A tryptophan on a helix of ribosomal RNA large subunit methyltransferase H, a bacterial enzyme, is the most distinctive residue of the site considered here, which combines hydrophobic surface with polar and charged side chains. The binder is a helical minibinder of 69 residues.

Target sequence: MKINFVSIESSRPKWAETAFDSYKTKFNKSISVNWTGIKPISRNKNYSVSEVVKKESNLLASKVRQDNFVIALDKGGSELSTERFKVHFDNWISNSKDLSFIIGGPDGLSKALIEKSDFCWSLSNLTFPHSIVPVLALEQIYRVWSITQNHPYHK

Starting binder sequence: GFKVDEEKVLGPPNEGESIQLQQFRVMLLILLTMLEDGEIDSALKFWNENSVSMVAILEAFIEEEKAKQ

All structures and changes in binding described here are computational predictions, not experimental observations. In the starting design, the binder's second helix supplies most of the interface, while its third lies against that tryptophan, Trp15, and the target loop bearing Leu126 and Phe128. Each candidate is made from the best design so far, the incumbent, and compared with it.

Consider first V26N, which is predicted to hurt binding severely. Val26, in the binder's second helix, rests against the target's Tyr23, Leu136 and Glu139, whereas the asparagine candidate cannot be placed reliably on the target. A plausible reason is that a polar amide gives up water in this largely hydrophobic setting without finding hydrogen-bond partners. The starting design stays.

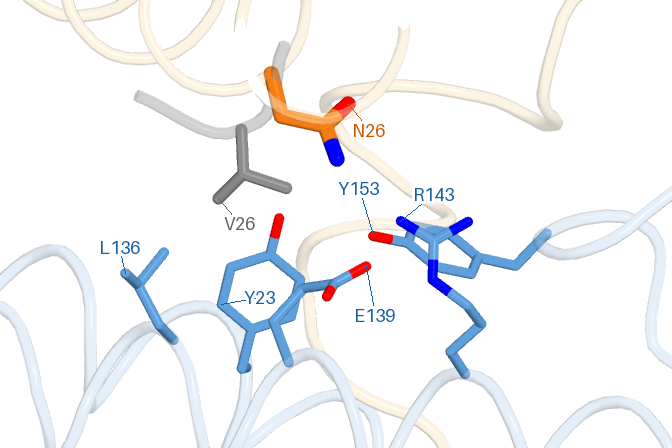
V26N laid onto the earlier pose, with the old side chain gray, the new one orange and target residues, including Tyr23, Leu136 and Glu139, blue. Here and below, any dashes link polar atoms that lie close in one sampled model; the text goes by what most predictions agree on, which may be fewer bonds.

With Q22L installed, the binder is expected to prove far inferior. Its Gln22 hydrogen-bonds to the target's Thr82 and Gln140 and lies against Arg143; with leucine, no dependable bound arrangement emerges. Leucine has comparable bulk but cannot make those bonds, which suggests that filling the space is not enough. The edit is dropped.

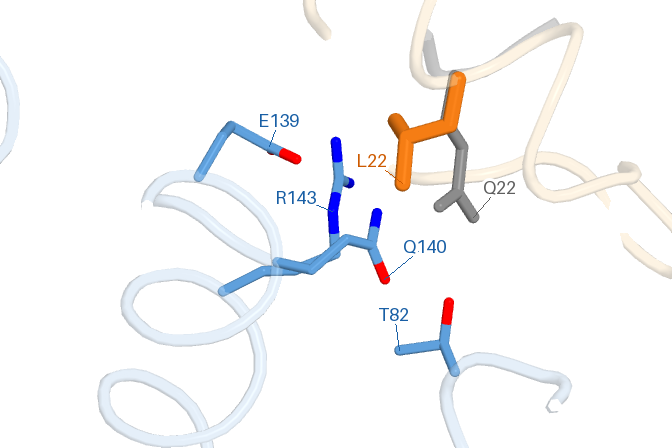
Q22L superimposed on the earlier pose, with target residues Thr82, Glu139, Gln140 and Arg143.

With I30Y, the modelled binder appears to hold the target much less tightly. Ile30 of the second helix sits against the target's small Ala19, and the tyrosine candidate has no well-defined placement. There is probably too little room for a long, rigid ring, and isoleucine is retained.

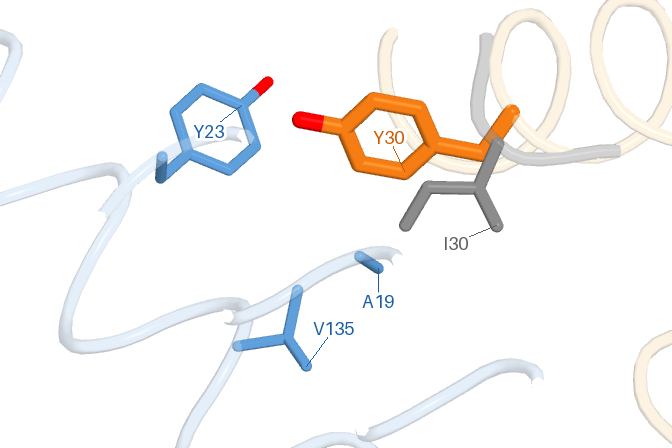
I30Y laid onto the earlier pose, beside target residues Ala19, Tyr23 and Val135.

Turning to Q23R, the prediction is that it greatly harms binding. The binder's Gln23 hydrogen-bonds to the backbone of target Leu123 while nestling against Phe128 and Leu136. The arginine candidate yields no trustworthy complex, so one can only infer that a longer, charged side chain fits neither the bond geometry nor the hydrophobic neighbours. The incumbent is unchanged.

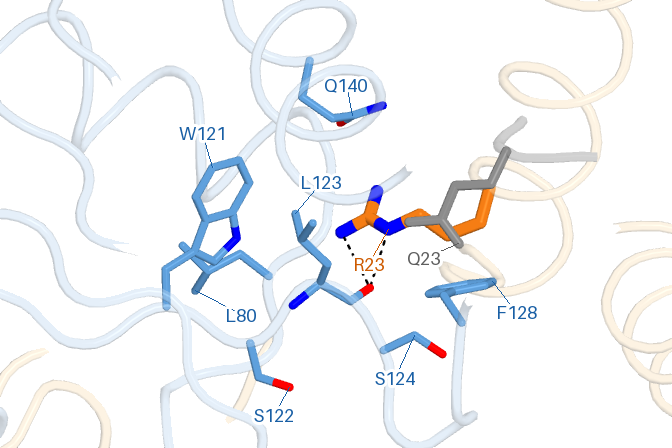
Q23R among target residues including Leu123, Ser124, Phe128 and Gln140.

Carrying L10F, the design is expected to be a roughly equivalent binder. Leu10, in the first helix, has no steady contact with the target. Phenylalanine reaches the target's Tyr23, while binder Ile19 loses touch with target Ser81. The added aromatic contact brings no evident net benefit and is not kept.

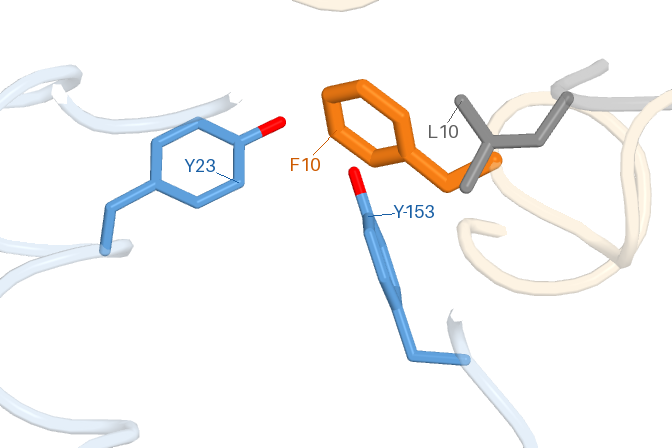
L10F with the target's Tyr23 and Tyr153.

With E49M, the binder is predicted to grip the target more tightly. Glu49, in the third helix, only grazes the target's Trp15 and Pro129; methionine settles against both and against the target's Pro13. A flexible, nonpolar chain plausibly suits these rings, at least in this background, although binder Ile19 and Ile57 lose contact with target Ser81 and Phe128, respectively. This candidate becomes the incumbent.

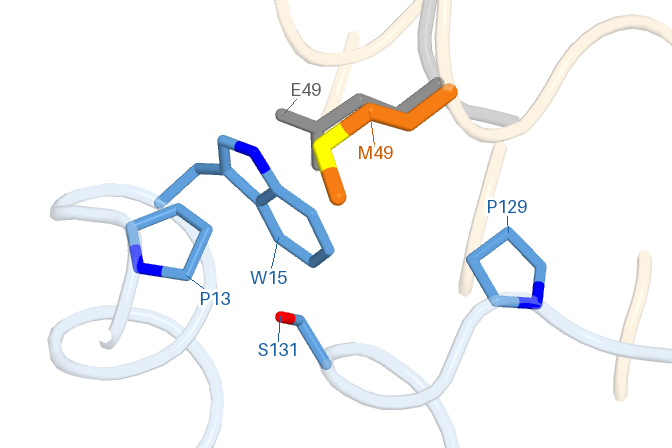
E49M with target residues Pro13, Trp15, Pro129 and Ser131.

Next comes Q20Y, which helps the computed binding. The binder's Gln20 hydrogen-bonds to target Asn125, whereas tyrosine in this candidate leans on the adjacent Leu126. Elsewhere, binder Asn50 meets target Trp15, and binder Ile57 regains target Phe128. Covering a loop leucine with an aromatic ring may be what pays, and the edit is carried forward.

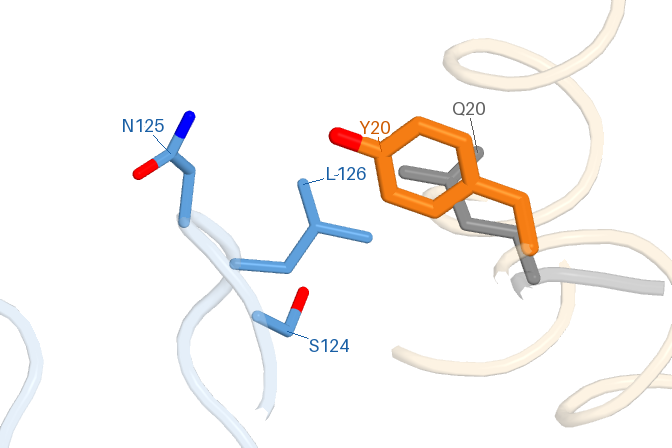
Q20Y beside the target's Ser124, Asn125 and Leu126.

With G16K and K45E installed together, the design is expected to prove a superior binder. In the binder's loop, Gly16 makes a backbone hydrogen bond to target Glu83; lysine instead lies along that glutamate and forms a salt bridge with it. The neighbouring binder Glu15 gains contact with target Thr82 and Glu83, including a hydrogen bond from its backbone to that of Glu83. Binder position 45 touches target Trp15 as either lysine or glutamate. The new charge pair is an attractive explanation, but neither edit is tested alone, so neither can be credited. Both pass into the incumbent.

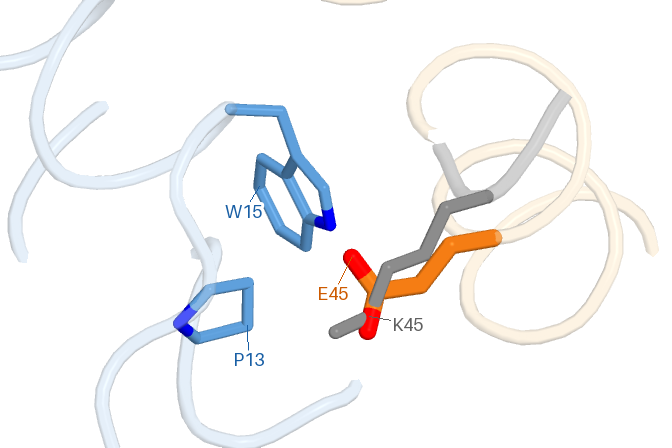
K45E with the target's Pro13 and Trp15.

With P13S and F46L, the binder appears, in the prediction, to bind far less tightly. The binder's own Pro13 lies against the target's terminal Tyr153, His154 and Lys155, and serine trades these for a hydrogen bond to target Arg143. Leucine at binder position 46 still touches target Trp15, as phenylalanine does. Binder Met27 gains target Phe128, but binder Glu6 loses its salt bridge to target Lys26, and binder Glu15 loses its contact with Thr82 and its backbone bond to Glu83. A looser loop, a smaller side chain against the tryptophan, or both could be responsible. The pair is discarded.

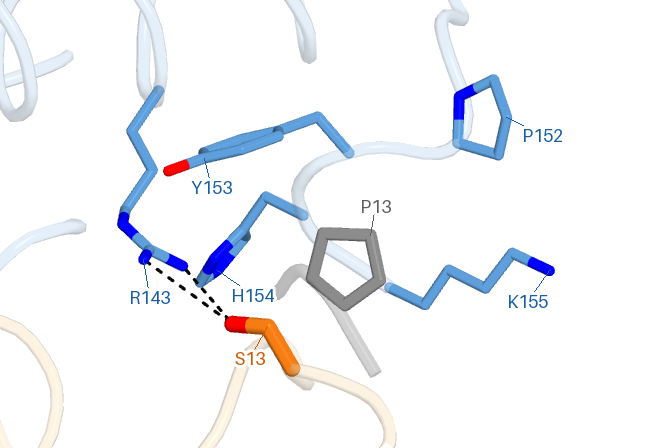
P13S with target residues Arg143, Pro152, Tyr153, His154 and Lys155.

Take now I57A, which is predicted to help binding. Ile57 of the third helix contacts the target's Leu126 and Phe128, while alanine merely brushes Leu126. The gains lie elsewhere: binder Glu17 forms a salt bridge with target Arg143, binder Gln23 hydrogen-bonds to target Ser124, and binder Met27 meets Phe128. Binder Ser53, however, loses a hydrogen bond to the backbone of target Thr127. Less bulk here may let the second helix seat more closely, and the candidate takes over as incumbent.

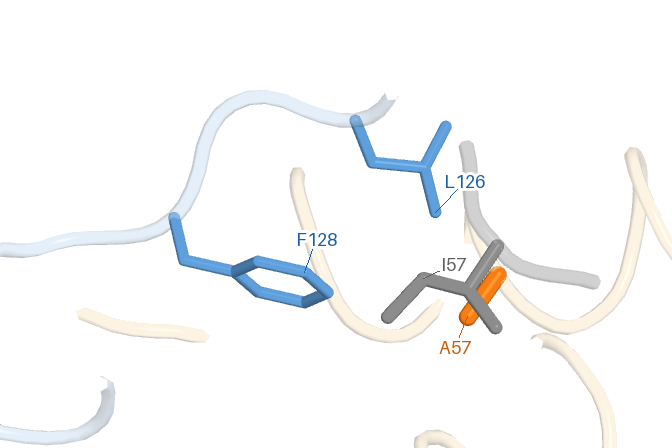
I57A beside the target's Leu126 and Phe128.

Once N50L is installed, the binder is expected to prove about equivalent. Its Asn50 touches target Trp15, and leucine extends that contact to Pro129 and Ile132. Binder Met49 shifts from the target's Pro13 to Pro129, and binder Phe46 loses Ile132. Hydrophobic contact seems to be redistributed among neighbours more than increased, and asparagine stays.

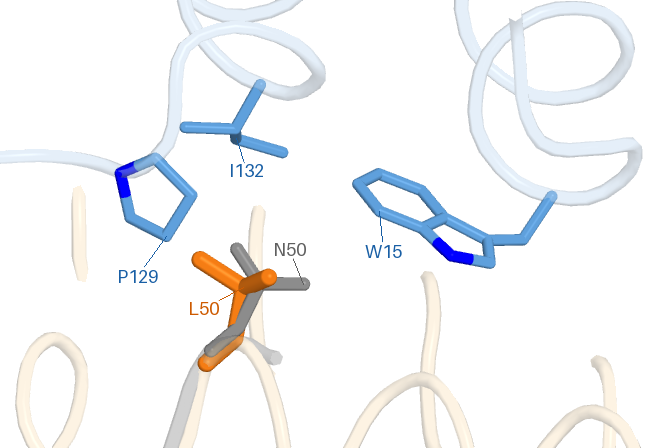
N50L with target residues Trp15, Pro129 and Ile132.

With M49E, which restores the original glutamate, the modelled binder appears to bind about as tightly. The incumbent's Met49 lies on the target's Pro13 and Trp15; glutamate contacts Pro129 instead, and binder Phe46 parts from target Ile132. Methionine's earlier advantage thus seems to depend on the surrounding sequence, though the contacts do not show why. The incumbent keeps methionine.

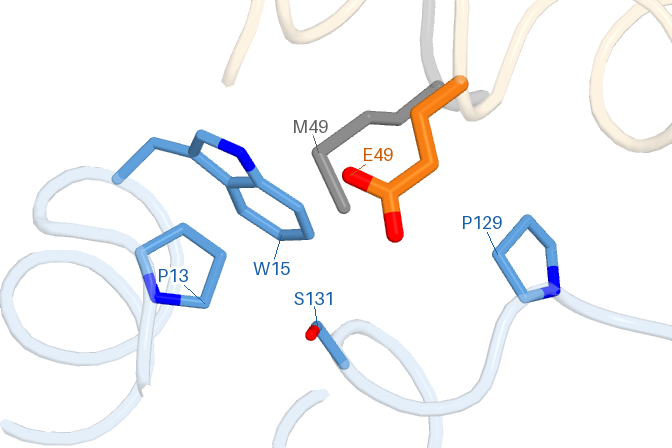
M49E with the target's Pro13, Trp15, Pro129 and Ser131.

As for D37K, it leaves predicted binding essentially unchanged. Neither aspartate nor lysine at this position of the second helix holds a lasting contact with the target, which probably explains why reversing the charge matters so little. The edit is not adopted.

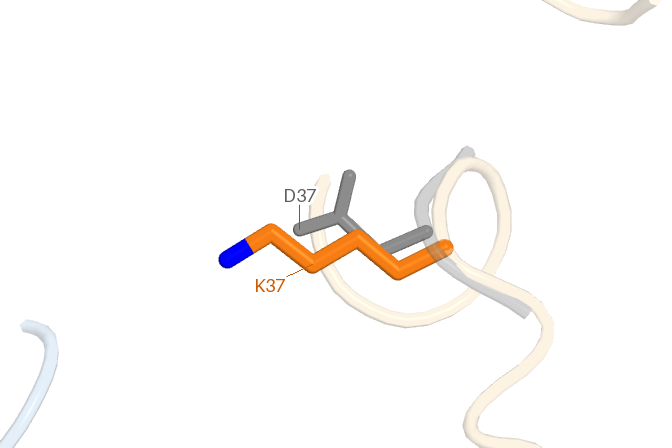
D37K, with no target residue near enough to be drawn.

With S53I in place, the design is expected to be an inferior binder. Ser53 of the third helix touches the target's Phe128, whereas isoleucine spreads over Leu126, Thr127, Phe128 and Pro129, and binder Phe46 loses target Ile132. Despite its broader contact, the branched side chain may wedge the helix away from its preferred position. Serine is retained.

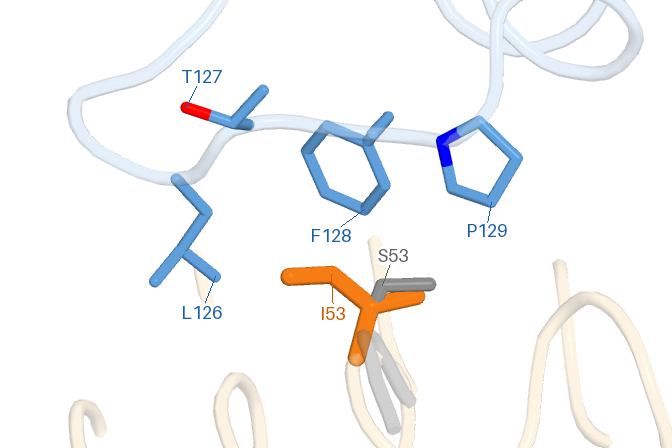
S53I beside target residues Leu126, Thr127, Phe128 and Pro129.

With Q22R, the binder is computed to hold the target less tightly. The incumbent's Gln22 hydrogen-bonds to the target's Thr82, Gln140 and Arg143. Arginine keeps the bonds to Thr82 and Gln140 and adds a salt bridge to target Glu139, but loses the bond to Arg143 and sets a positive charge beside it. Elsewhere, the backbone of binder Gly11 bonds to Arg143, and binder Glu15 leaves Thr82 and forms a salt bridge with target Lys86. Repulsion between the arginines may outweigh these gains, and glutamine remains.

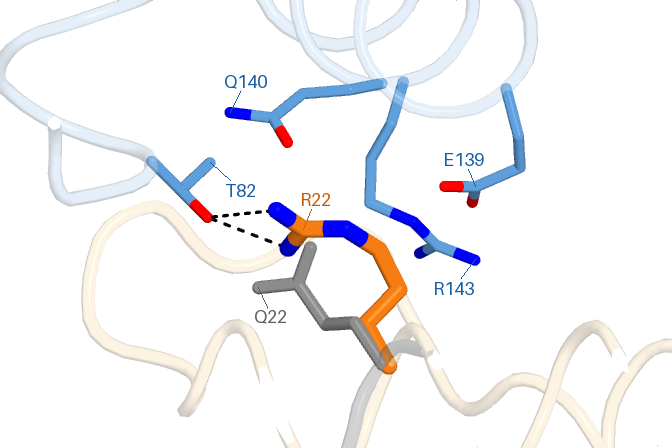
Q22R with the target's Thr82, Glu139, Gln140 and Arg143.

Consider M49Y, which makes no clear difference to predicted binding. Where the binder's methionine contacts target Pro13 and Trp15, tyrosine covers Trp15, Pro129 and Ser131 and hydrogen-bonds to the Ser131 backbone. Binder Phe46 again loses target Ile132. The position appears tolerant of very different side chains in this background, and the incumbent stands.

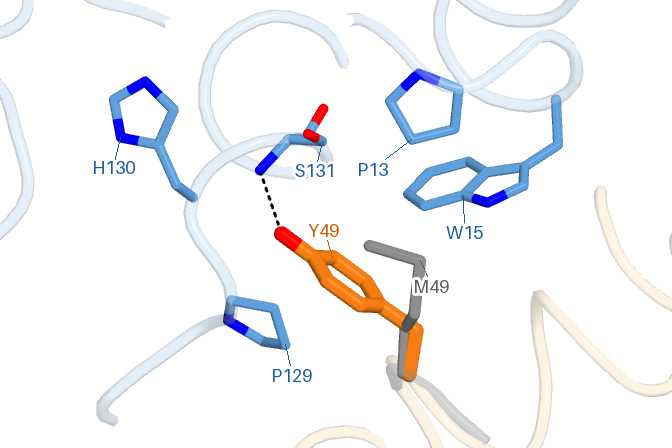
M49Y among target residues Pro13, Trp15, Pro129, His130 and Ser131.

With L29W and M49E installed, the binder is expected to prove much the same. Its Leu29 scarcely reaches target Tyr23, while tryptophan lies across Ala19, Ser22 and Tyr23. Glutamate at binder position 49 again exchanges the target's Pro13 and Trp15 for Pro129. Since M49E alone is about neutral, the larger ring seems to add little, and neither edit is kept.

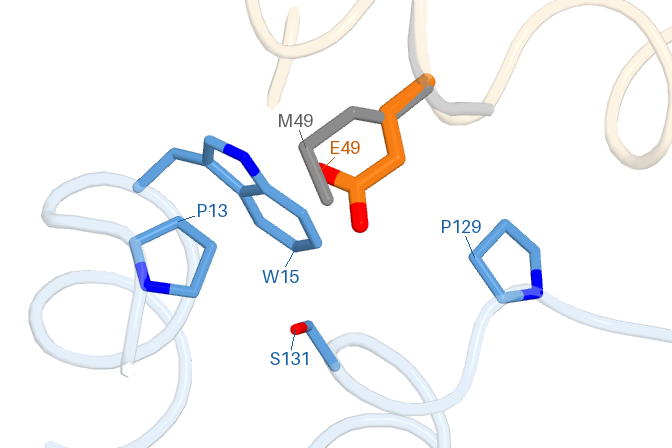
M49E in the paired candidate, with target residues Pro13, Trp15, Pro129 and Ser131.

The best design overall is therefore the incumbent established by I57A. It carries G16K, Q20Y, K45E, E49M and I57A, and is predicted to bind far better than the start, with a confidently modelled interface.

Final binder sequence: GFKVDEEKVLGPPNEKESIYLQQFRVMLLILLTMLEDGEIDSALEFWNMNSVSMVAALEAFIEEEKAKQ

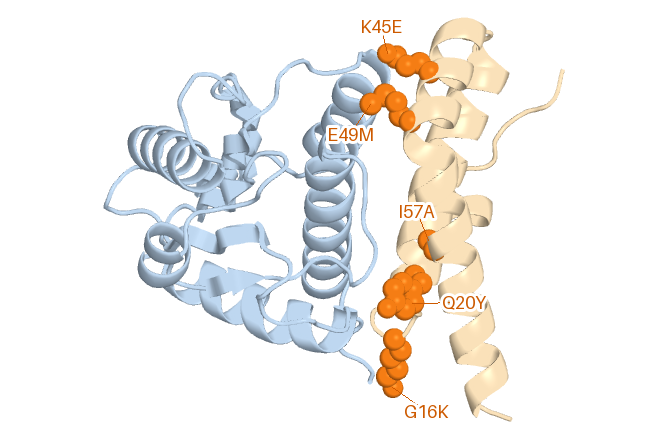
The whole final complex, with the target pale blue, the binder pale orange and side chains that differ from the start as orange spheres.

Against this target, the predictions favor a binder anchored by a closely fitted second helix. Glutamines at binder positions 22 and 23 supply neutral hydrogen bonds, the first to the target's Thr82, Gln140 and Arg143, the second to Ser124 and the Leu123 backbone. Compact aliphatic side chains suit binder positions 26 and 30, opposite target Leu136 and Ala19. Tyrosine suits position 20, where in the final complex it both covers target Leu126 and hydrogen-bonds to Asn125.

Around this core, the predictions favor small side chains at binder positions 53 and 57, facing the target's Leu126 and Phe128 loop. The binder's Lys16 and Glu45 are supported only as a pair, as is keeping its Pro13 and Phe46. Near target Trp15, methionine serves well at binder position 49, although glutamate and tyrosine do about as well in the final background. The changes to avoid are leucine or arginine at binder position 22, arginine at 23, a polar amide at 26, and extra bulk at 30, 53 or 57. Larger or more hydrophobic side chains at 10, 29 and 50 touch more of the target without improving predicted binding, so added contact alone is a poor guide to a better design.